User: The target is the AIG1-type G domain of mouse GTPase IMAP family member 8: MPELRVLLMGKRGVGKSAAGNSILGKQVFKTQFSEKQRVTKAFASHSRVWQGKKVLIIDSPEISSWKLDESAVKNHTFPGPHAFLLVTPLGSSLKSDDDVFSIIKRIFGEKFTKFTIVLFTRKEDFEDQALDKVIKENDALYNLTQKFGERYAIFNYRASVEEEQSQVGKLLSQIEKMVQCHSNKPCVIRE

The starting design is a 63-residue minibinder: QELRFETYEDLAAEFRRRQRRLSRYARREGLSYEEEQARRNRILDRFYRIYRRLEAELAAAAQ

Computed backbone of the complex, before any changes:
Amino acid sequence: MPELRVLLMGKRGVGKSAAGNSILGKQVFKTQFSEKQRVTKAFASHSRVWQGKKVLIIDSPEISSWKLDESAVKNHTFPGPHAFLLVTPLGSSLKSDDDVFSIIKRIFGEKFTKFTIVLFTRKEDFEDQALDKVIKENDALYNLTQKFGERYAIFNYRASVEEEQSQVGKLLSQIEKMVQCHSNKPCVIRE
Amino acid sequence: QELRFETYEDLAAEFRRRQRRLSRYARREGLSYEEEQARRNRILDRFYRIYRRLEAELAAAAQ
């Protein structure tokens, strides 16, 4: 069964582990939707079967709270992720993501941006049909989406079971389409 | 003796098995962090070389 490796990226408290659990359809990553305490201390990975593929979701420790270990990234994503998923809250400041990008860029090269989808997370008070407008009207969000080829998706924090399944299916299909553009090859470390 | 694999799936599975085995060994023997990381890096370097070889073999077979 072919493997599809997805590395979750994002700052502390952005719902990275919760997004991973939603994609997997099970509660396997330790999560707290709280700014008080970070619960992810080491890399963890879990998988599900989706459309004849083993989808492997790799959750990373909060980079701003830990020394990043390039070896750990390489080991947990070997031979490289097929996709990077940048989890970020819609409407929050994005200025502090550059440290994450520097480290990933050092390991995988500039090409990592071609393998990346931005996953915006939102409170229920944003309307779905307004996402493109919100992005176009916010220079920081617009620049972020341009960095990653306008590949983005949105998860609702309080989605119903049916909404969750729909938004996960759309995301996984978008990941698959992006990966197909790379001939199903992973983003391998630079030599 | 050189490891050989026919598929990326088999290579990845063996890599993960070796990393898990190292984790169990490190815990049992009380390896320092530095000792454990050095061993992980050697496995990683070896398996990147094996991966690139498999990639080349599969590309040649597709011609």

Where do they meet?

Advisor: All structures and binding effects here are predicted by computer, not measured. Two binder helices meet the target, with binder L11, F15, F47 and Y48 gathered around target loop residue F78. Binder Q19, Y33 and N41 hydrogen-bond to target N75, D69 and S71, respectively.

User: Should the binder mutations Q to Y at position 37 and R to Y at position 52 go into affinity maturation?

Advisor: They are optional; predicted binding seems unaffected. Binder Y37 gains contact with target K67 and L68. Binder Y52 keeps a hydrogen bond to the backbone of target I189 but trades the E191 salt bridge for packing against V188 and R190. Gains and losses may cancel.

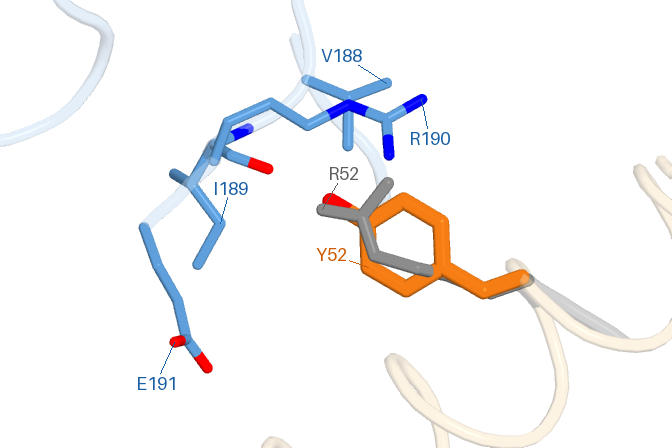
R to Y at position 52, old side chain gray and new orange, with target V188, I189, R190 and E191 in blue. The close-ups each come from a single predicted structure, whose polar contacts are dashed; a bond that most other predictions lack is treated as absent in the text.

User: Would one anticipate weaker binding from F to Y at position 15, R to S at position 40, Y to N at position 48 and Y to W at position 51?

Advisor: Yes, far weaker binding is predicted. Three mutations alter side chains that cover target F78 or P79, which may disrupt that patch. The binder cannot be placed reliably, so its new contacts are unknown.

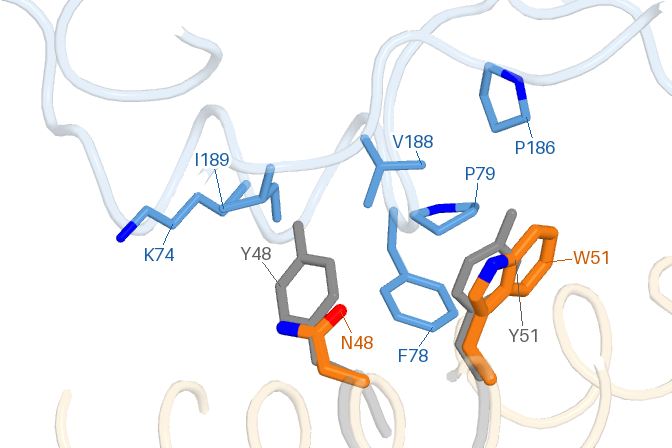
Y to W at position 51 and Y to N at position 48, with target F78, P79 and V188.

User: Characterise the effect of Y to F at position 8, L to S at position 44, R to K at position 52 and A to E at position 56.

Advisor: Unfavourable: predicted binding suffers. Binder S44 hydrogen-bonds to target N75 but lacks leucine's packing against K74 and N75, while binder K52 lets go of target I189 and E191. Either loss could contribute.

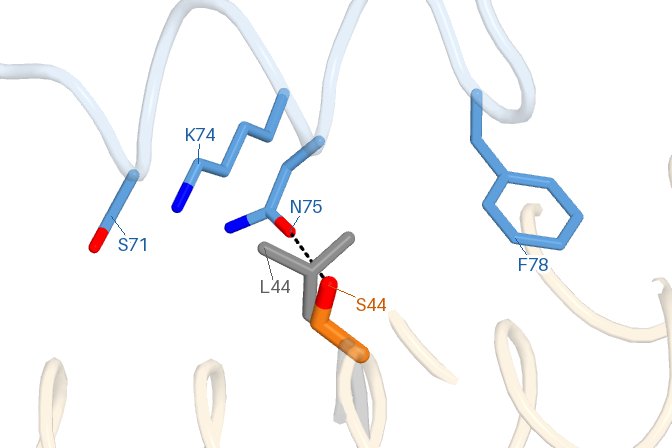
L to S at position 44, with target K74 and N75.

User: Tighter or looser after F to R at position 15 and Y to N at position 33?

Advisor: Looser, as modelled. Binder R15 still meets target F78 and adds hydrogen bonds to N75, but a charge may suit this nonpolar cluster poorly. Binder N33 loses the bond to target D69, and the salt bridge to target E3 also goes.

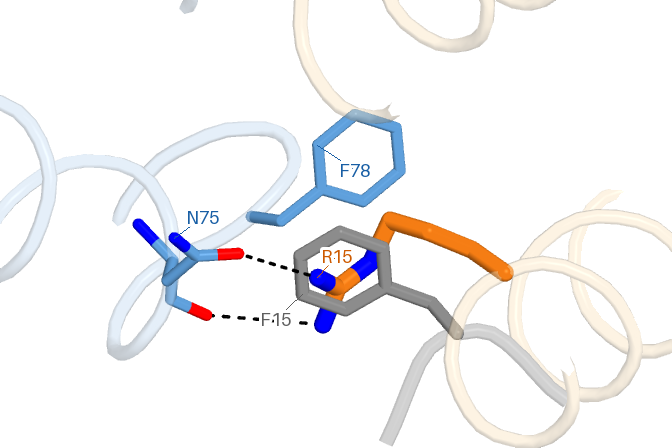
F to R at position 15, with target N75 and F78.

User: If built, would a variant with R to N at position 16, Q to R at position 37, L to Q at position 44 and Y to V at position 48 beat the running best?

Advisor: Probably not; it is predicted to fall far short, with no dependable bound structure. Plausible causes include removing the charge paired with target E3 and shrinking the side chain covering target F78, P79 and I189.

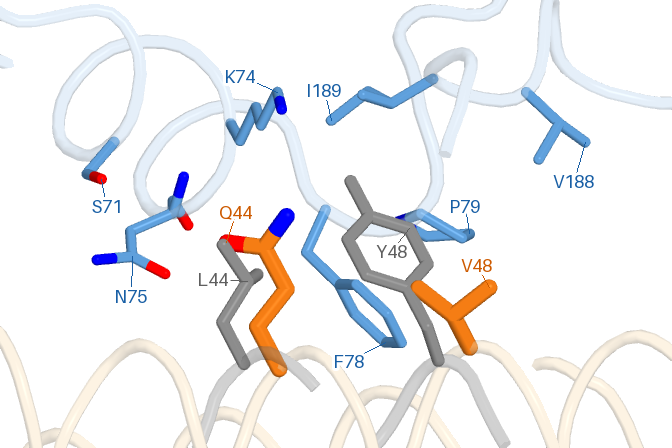
L to Q at position 44 and Y to V at position 48, with target K74, F78 and I189.

User: Should we adopt A to E at position 12, R to F at position 16, Y to F at position 25 and R to K at position 52?

Advisor: They are optional; computed binding hardly moves. Binder E12 reaches target F78 and P79 and pairs with R5, but sits near negatively charged E3. Binder F16 exchanges the bridge to target E3 for contact with F78.

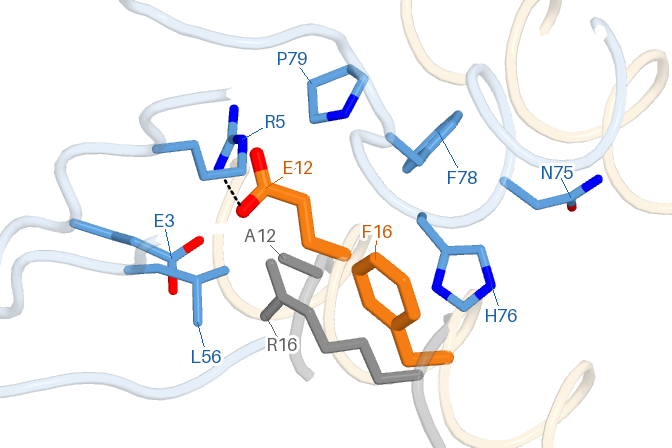
R to F at position 16 and A to E at position 12, with target E3, R5 and F78.

User: Would one expect L to W at position 31 and D to R at position 45 to weaken binding?

Advisor: No, comparable binding is expected. Neither position consistently touches the target, before or after. The starting design remains the running best.

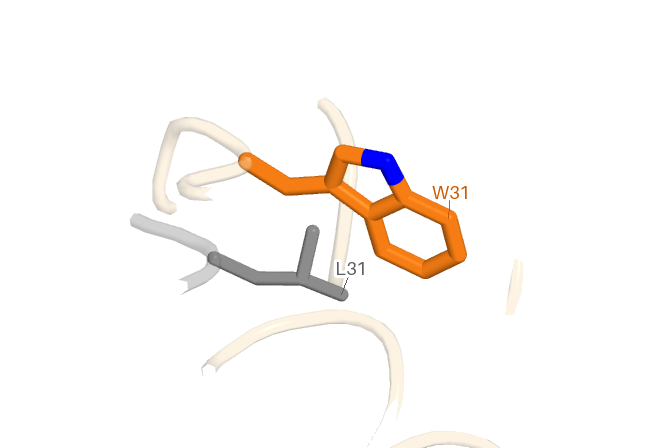
L to W at position 31, with no target residue close enough to draw.

User: Characterise L to W at position 31, E to G at position 34, Q to R at position 37 and Y to M at position 48.

Advisor: Favourable: predicted binding improves, and all four enter the running best. Binder M48 keeps tyrosine's contacts with target F78, P79 and I189, and binder L44 now reaches target F78. Flexible, nonpolar methionine may let the cluster settle better. The other mutations make little or no contact, though this trial isolates none of the four.

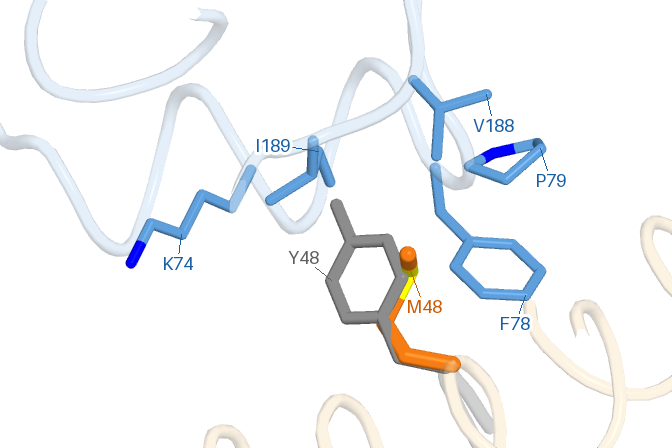
Y to M at position 48, with target F78, P79 and I189.

User: Tighter or looser after L to P at position 3, R to K at position 40, R to L at position 46 and M to D at position 48?

Advisor: Much looser, by prediction. Binder D48 abandons target F78, P79 and I189 for a salt bridge with R190, probably a poor exchange for nonpolar packing. The other three new residues lack lasting target contacts.

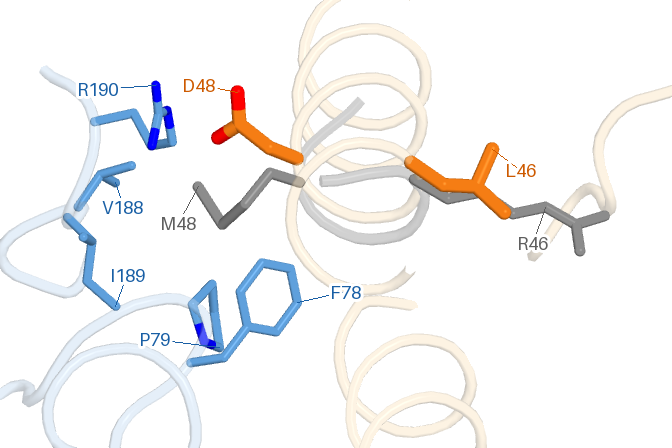
M to D at position 48 and R to L at position 46, with target F78, I189 and R190.

User: Would R to E at position 39 with A to E at position 59 beat the running best?

Advisor: Probably not; they are predicted to be even. Binder E59 gains a salt bridge with target K185, while position 39 stays off the interface. The contacts don't explain why no benefit follows.

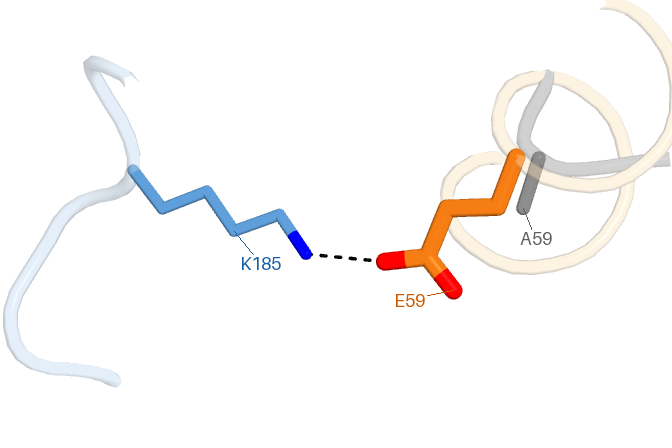
A to E at position 59, with target K185.

User: Should D to R at position 45 and A to E at position 59 go into affinity maturation?

Advisor: Yes; they seem to boost predicted binding slightly, and both join the running best. Binder E59 again pairs with target K185, while binder R45 has no stable target partner. Each mutation also appears in a neutral trial, so neither earns sole credit.

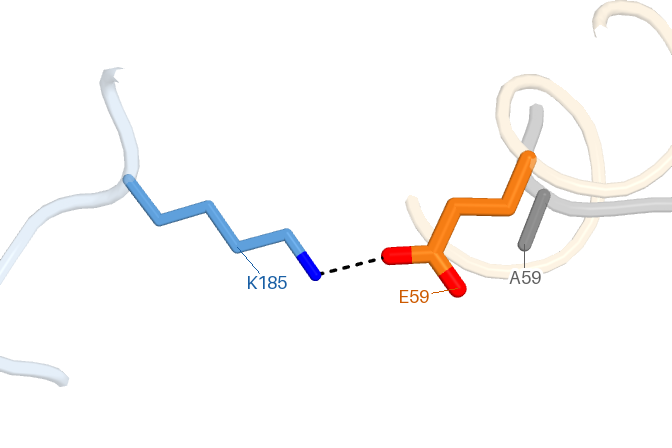
A to E at position 59, with target K185.

User: Would one anticipate weaker binding from A to I at position 12 and Y to E at position 33?

Advisor: No, better binding is predicted, and both are carried forward. Where alanine only grazes target E3, binder I12 rests against target F78 and P79, plausibly extending the nonpolar cluster. Binder E33 gives up the hydrogen bond to target D69, which forms a salt bridge with binder R37 instead.

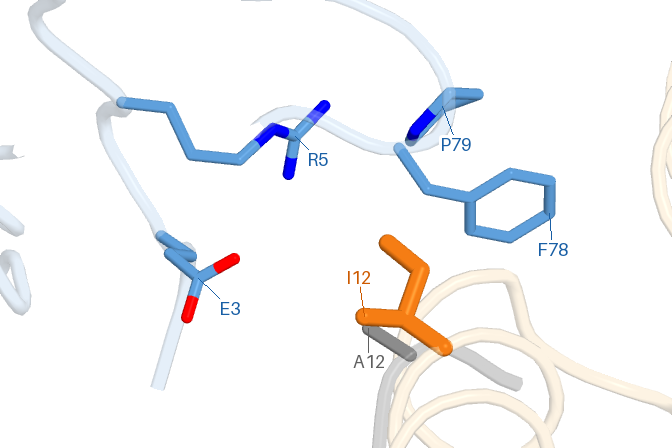
A to I at position 12, with target E3, F78 and P79.

User: Characterise L to P at position 3, W to L at position 31, E to Y at position 33 and R to S at position 37.

Advisor: Neutral: modelled binding is essentially unaltered. Binder S37 loses the salt bridge to target D69 as binder Y33 restores its hydrogen bond there, suggesting that either partner can serve.

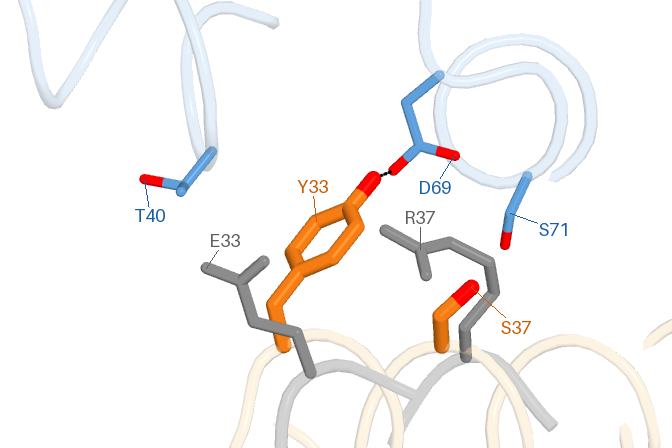
R to S at position 37 and E to Y at position 33, with target T40, D69 and S71.

User: Tighter or looser after Q to M at position 19 and R to Y at position 40?

Advisor: Neither, really, in the prediction. Binder M19 replaces a hydrogen bond to target N75 with packing, which may compensate. Binder Y40, like the arginine, only brushes the target.

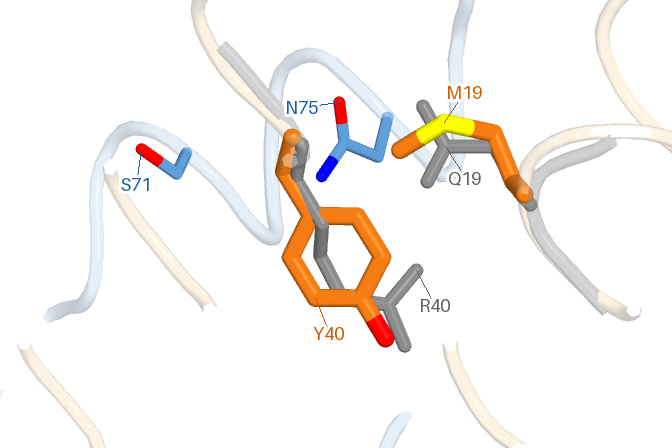
Q to M at position 19 and R to Y at position 40, with target S71 and N75.

User: Would E to M at position 9 with L to V at position 44 beat the running best?

Advisor: Probably not; a tie is predicted. The shorter binder V44 keeps target K74 but loses F78, while binder M9 makes fuller contact with target M1, perhaps offsetting that.

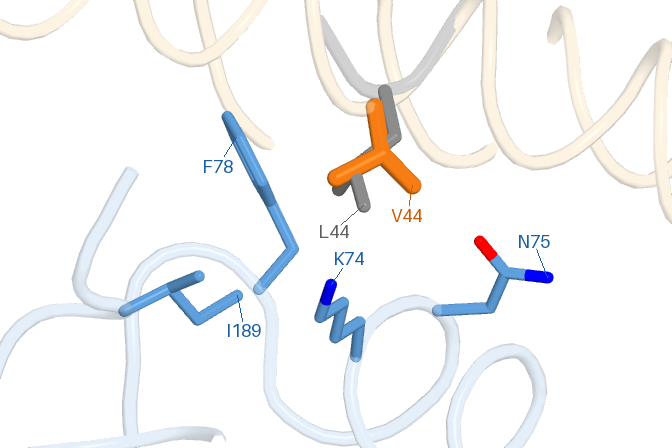
L to V at position 44, with target K74 and F78.

User: Should we include G to A at position 34 and R to L at position 46?

Advisor: They are optional; predicted binding seems unaffected. Both lie on the binder's second helix, and neither engages the target before or after.

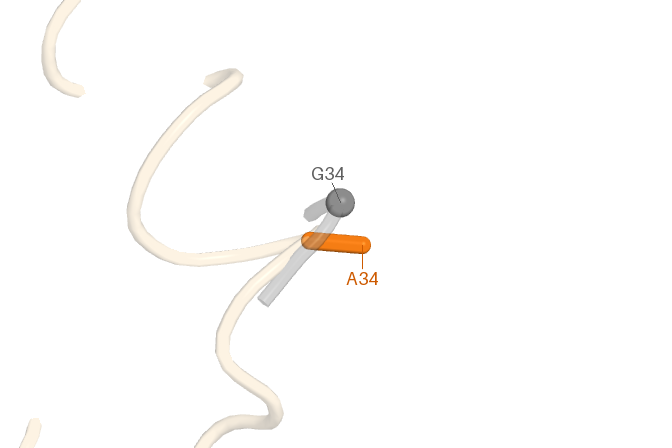
G to A at position 34, with no target residue close enough to draw.

User: Would one expect weaker binding from L to W at position 44 and M to Y at position 48?

Advisor: No, similar binding is expected. Binder W44 spreads across target K74, N75, F78 and I189, while binder Y48 swaps target P79 for V188. The salt bridge to target D69 disappears, possibly countering the added packing.

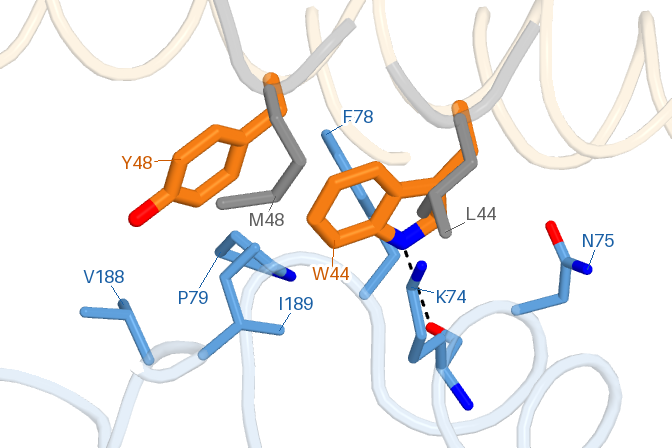
L to W at position 44 and M to Y at position 48, with target K74, F78 and I189.

User: Characterise E to A at position 9, Q to K at position 19, R to L at position 46 and E to M at position 55.

Advisor: Very unfavourable: predicted binding suffers greatly. Binder K19 bonds to the backbone of target N75 instead of its side chain, and may bring an unpaired charge into the interface. The other positions have little contact to lose, so the size of the drop is not well explained.

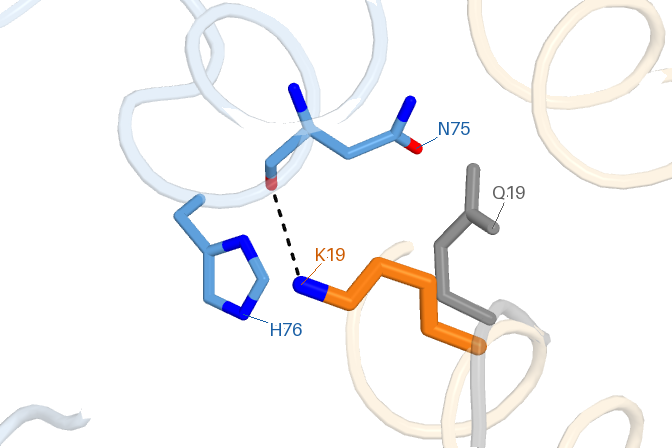
Q to K at position 19, with target N75 and H76.

User: Tighter or looser after I to E at position 12, R to Q at position 37, L to I at position 44 and E to A at position 59?

Advisor: Looser, as computed. The salt bridges to target D69 and K185 go, and binder I44 misses target F78. Binder E12 retains its packing and pairs with target R5, but may be repelled by target E3. Several costs probably add up.

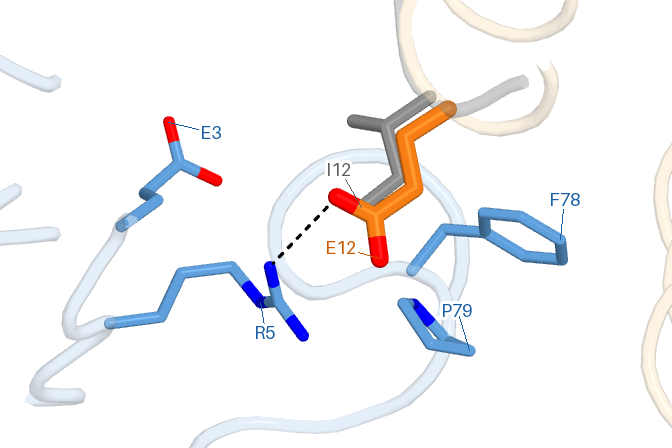
I to E at position 12, with target E3, R5, F78 and P79.

User: Which design is best overall?

Advisor: The best is this sequence: QELRFETYEDLIAEFRRRQRRLSRYARREGWSEGEERARRNRILRRFMRIYRRLEAELEAAAQ

It carries I12, W31, E33, G34, R37, R45, M48 and E59. Its interface is confidently modelled, and it is predicted to bind far better than the start.

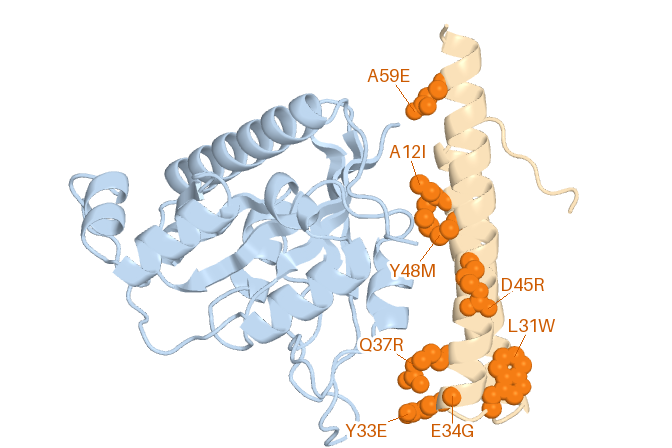
The final complex, target pale blue and binder pale orange, with mutated side chains as orange spheres.

User: What does this target want from a binder?

Advisor: The predictions favour nonpolar cover over target F78, P79, V188 and I189, supplied by binder L11, I12, F15, L44, F47, M48 and Y51. Position 48 accepts methionine or tyrosine, and position 44 tolerates valine or tryptophan.

Around that core they favour polar partners: binder Q19 for target N75, binder N41 for target S71, binder R52 for the backbone of target I189, and binder R37 or Y33 for target D69. Binder R16 and E59 pair with target E3 and K185, though an extra salt bridge does not guarantee a gain.

They argue against asparagine, aspartate or valine at binder position 48, serine or glutamine at 44, and positive charge at 15 or 19. Each of these comes with other mutations, so the individual warnings are inferences.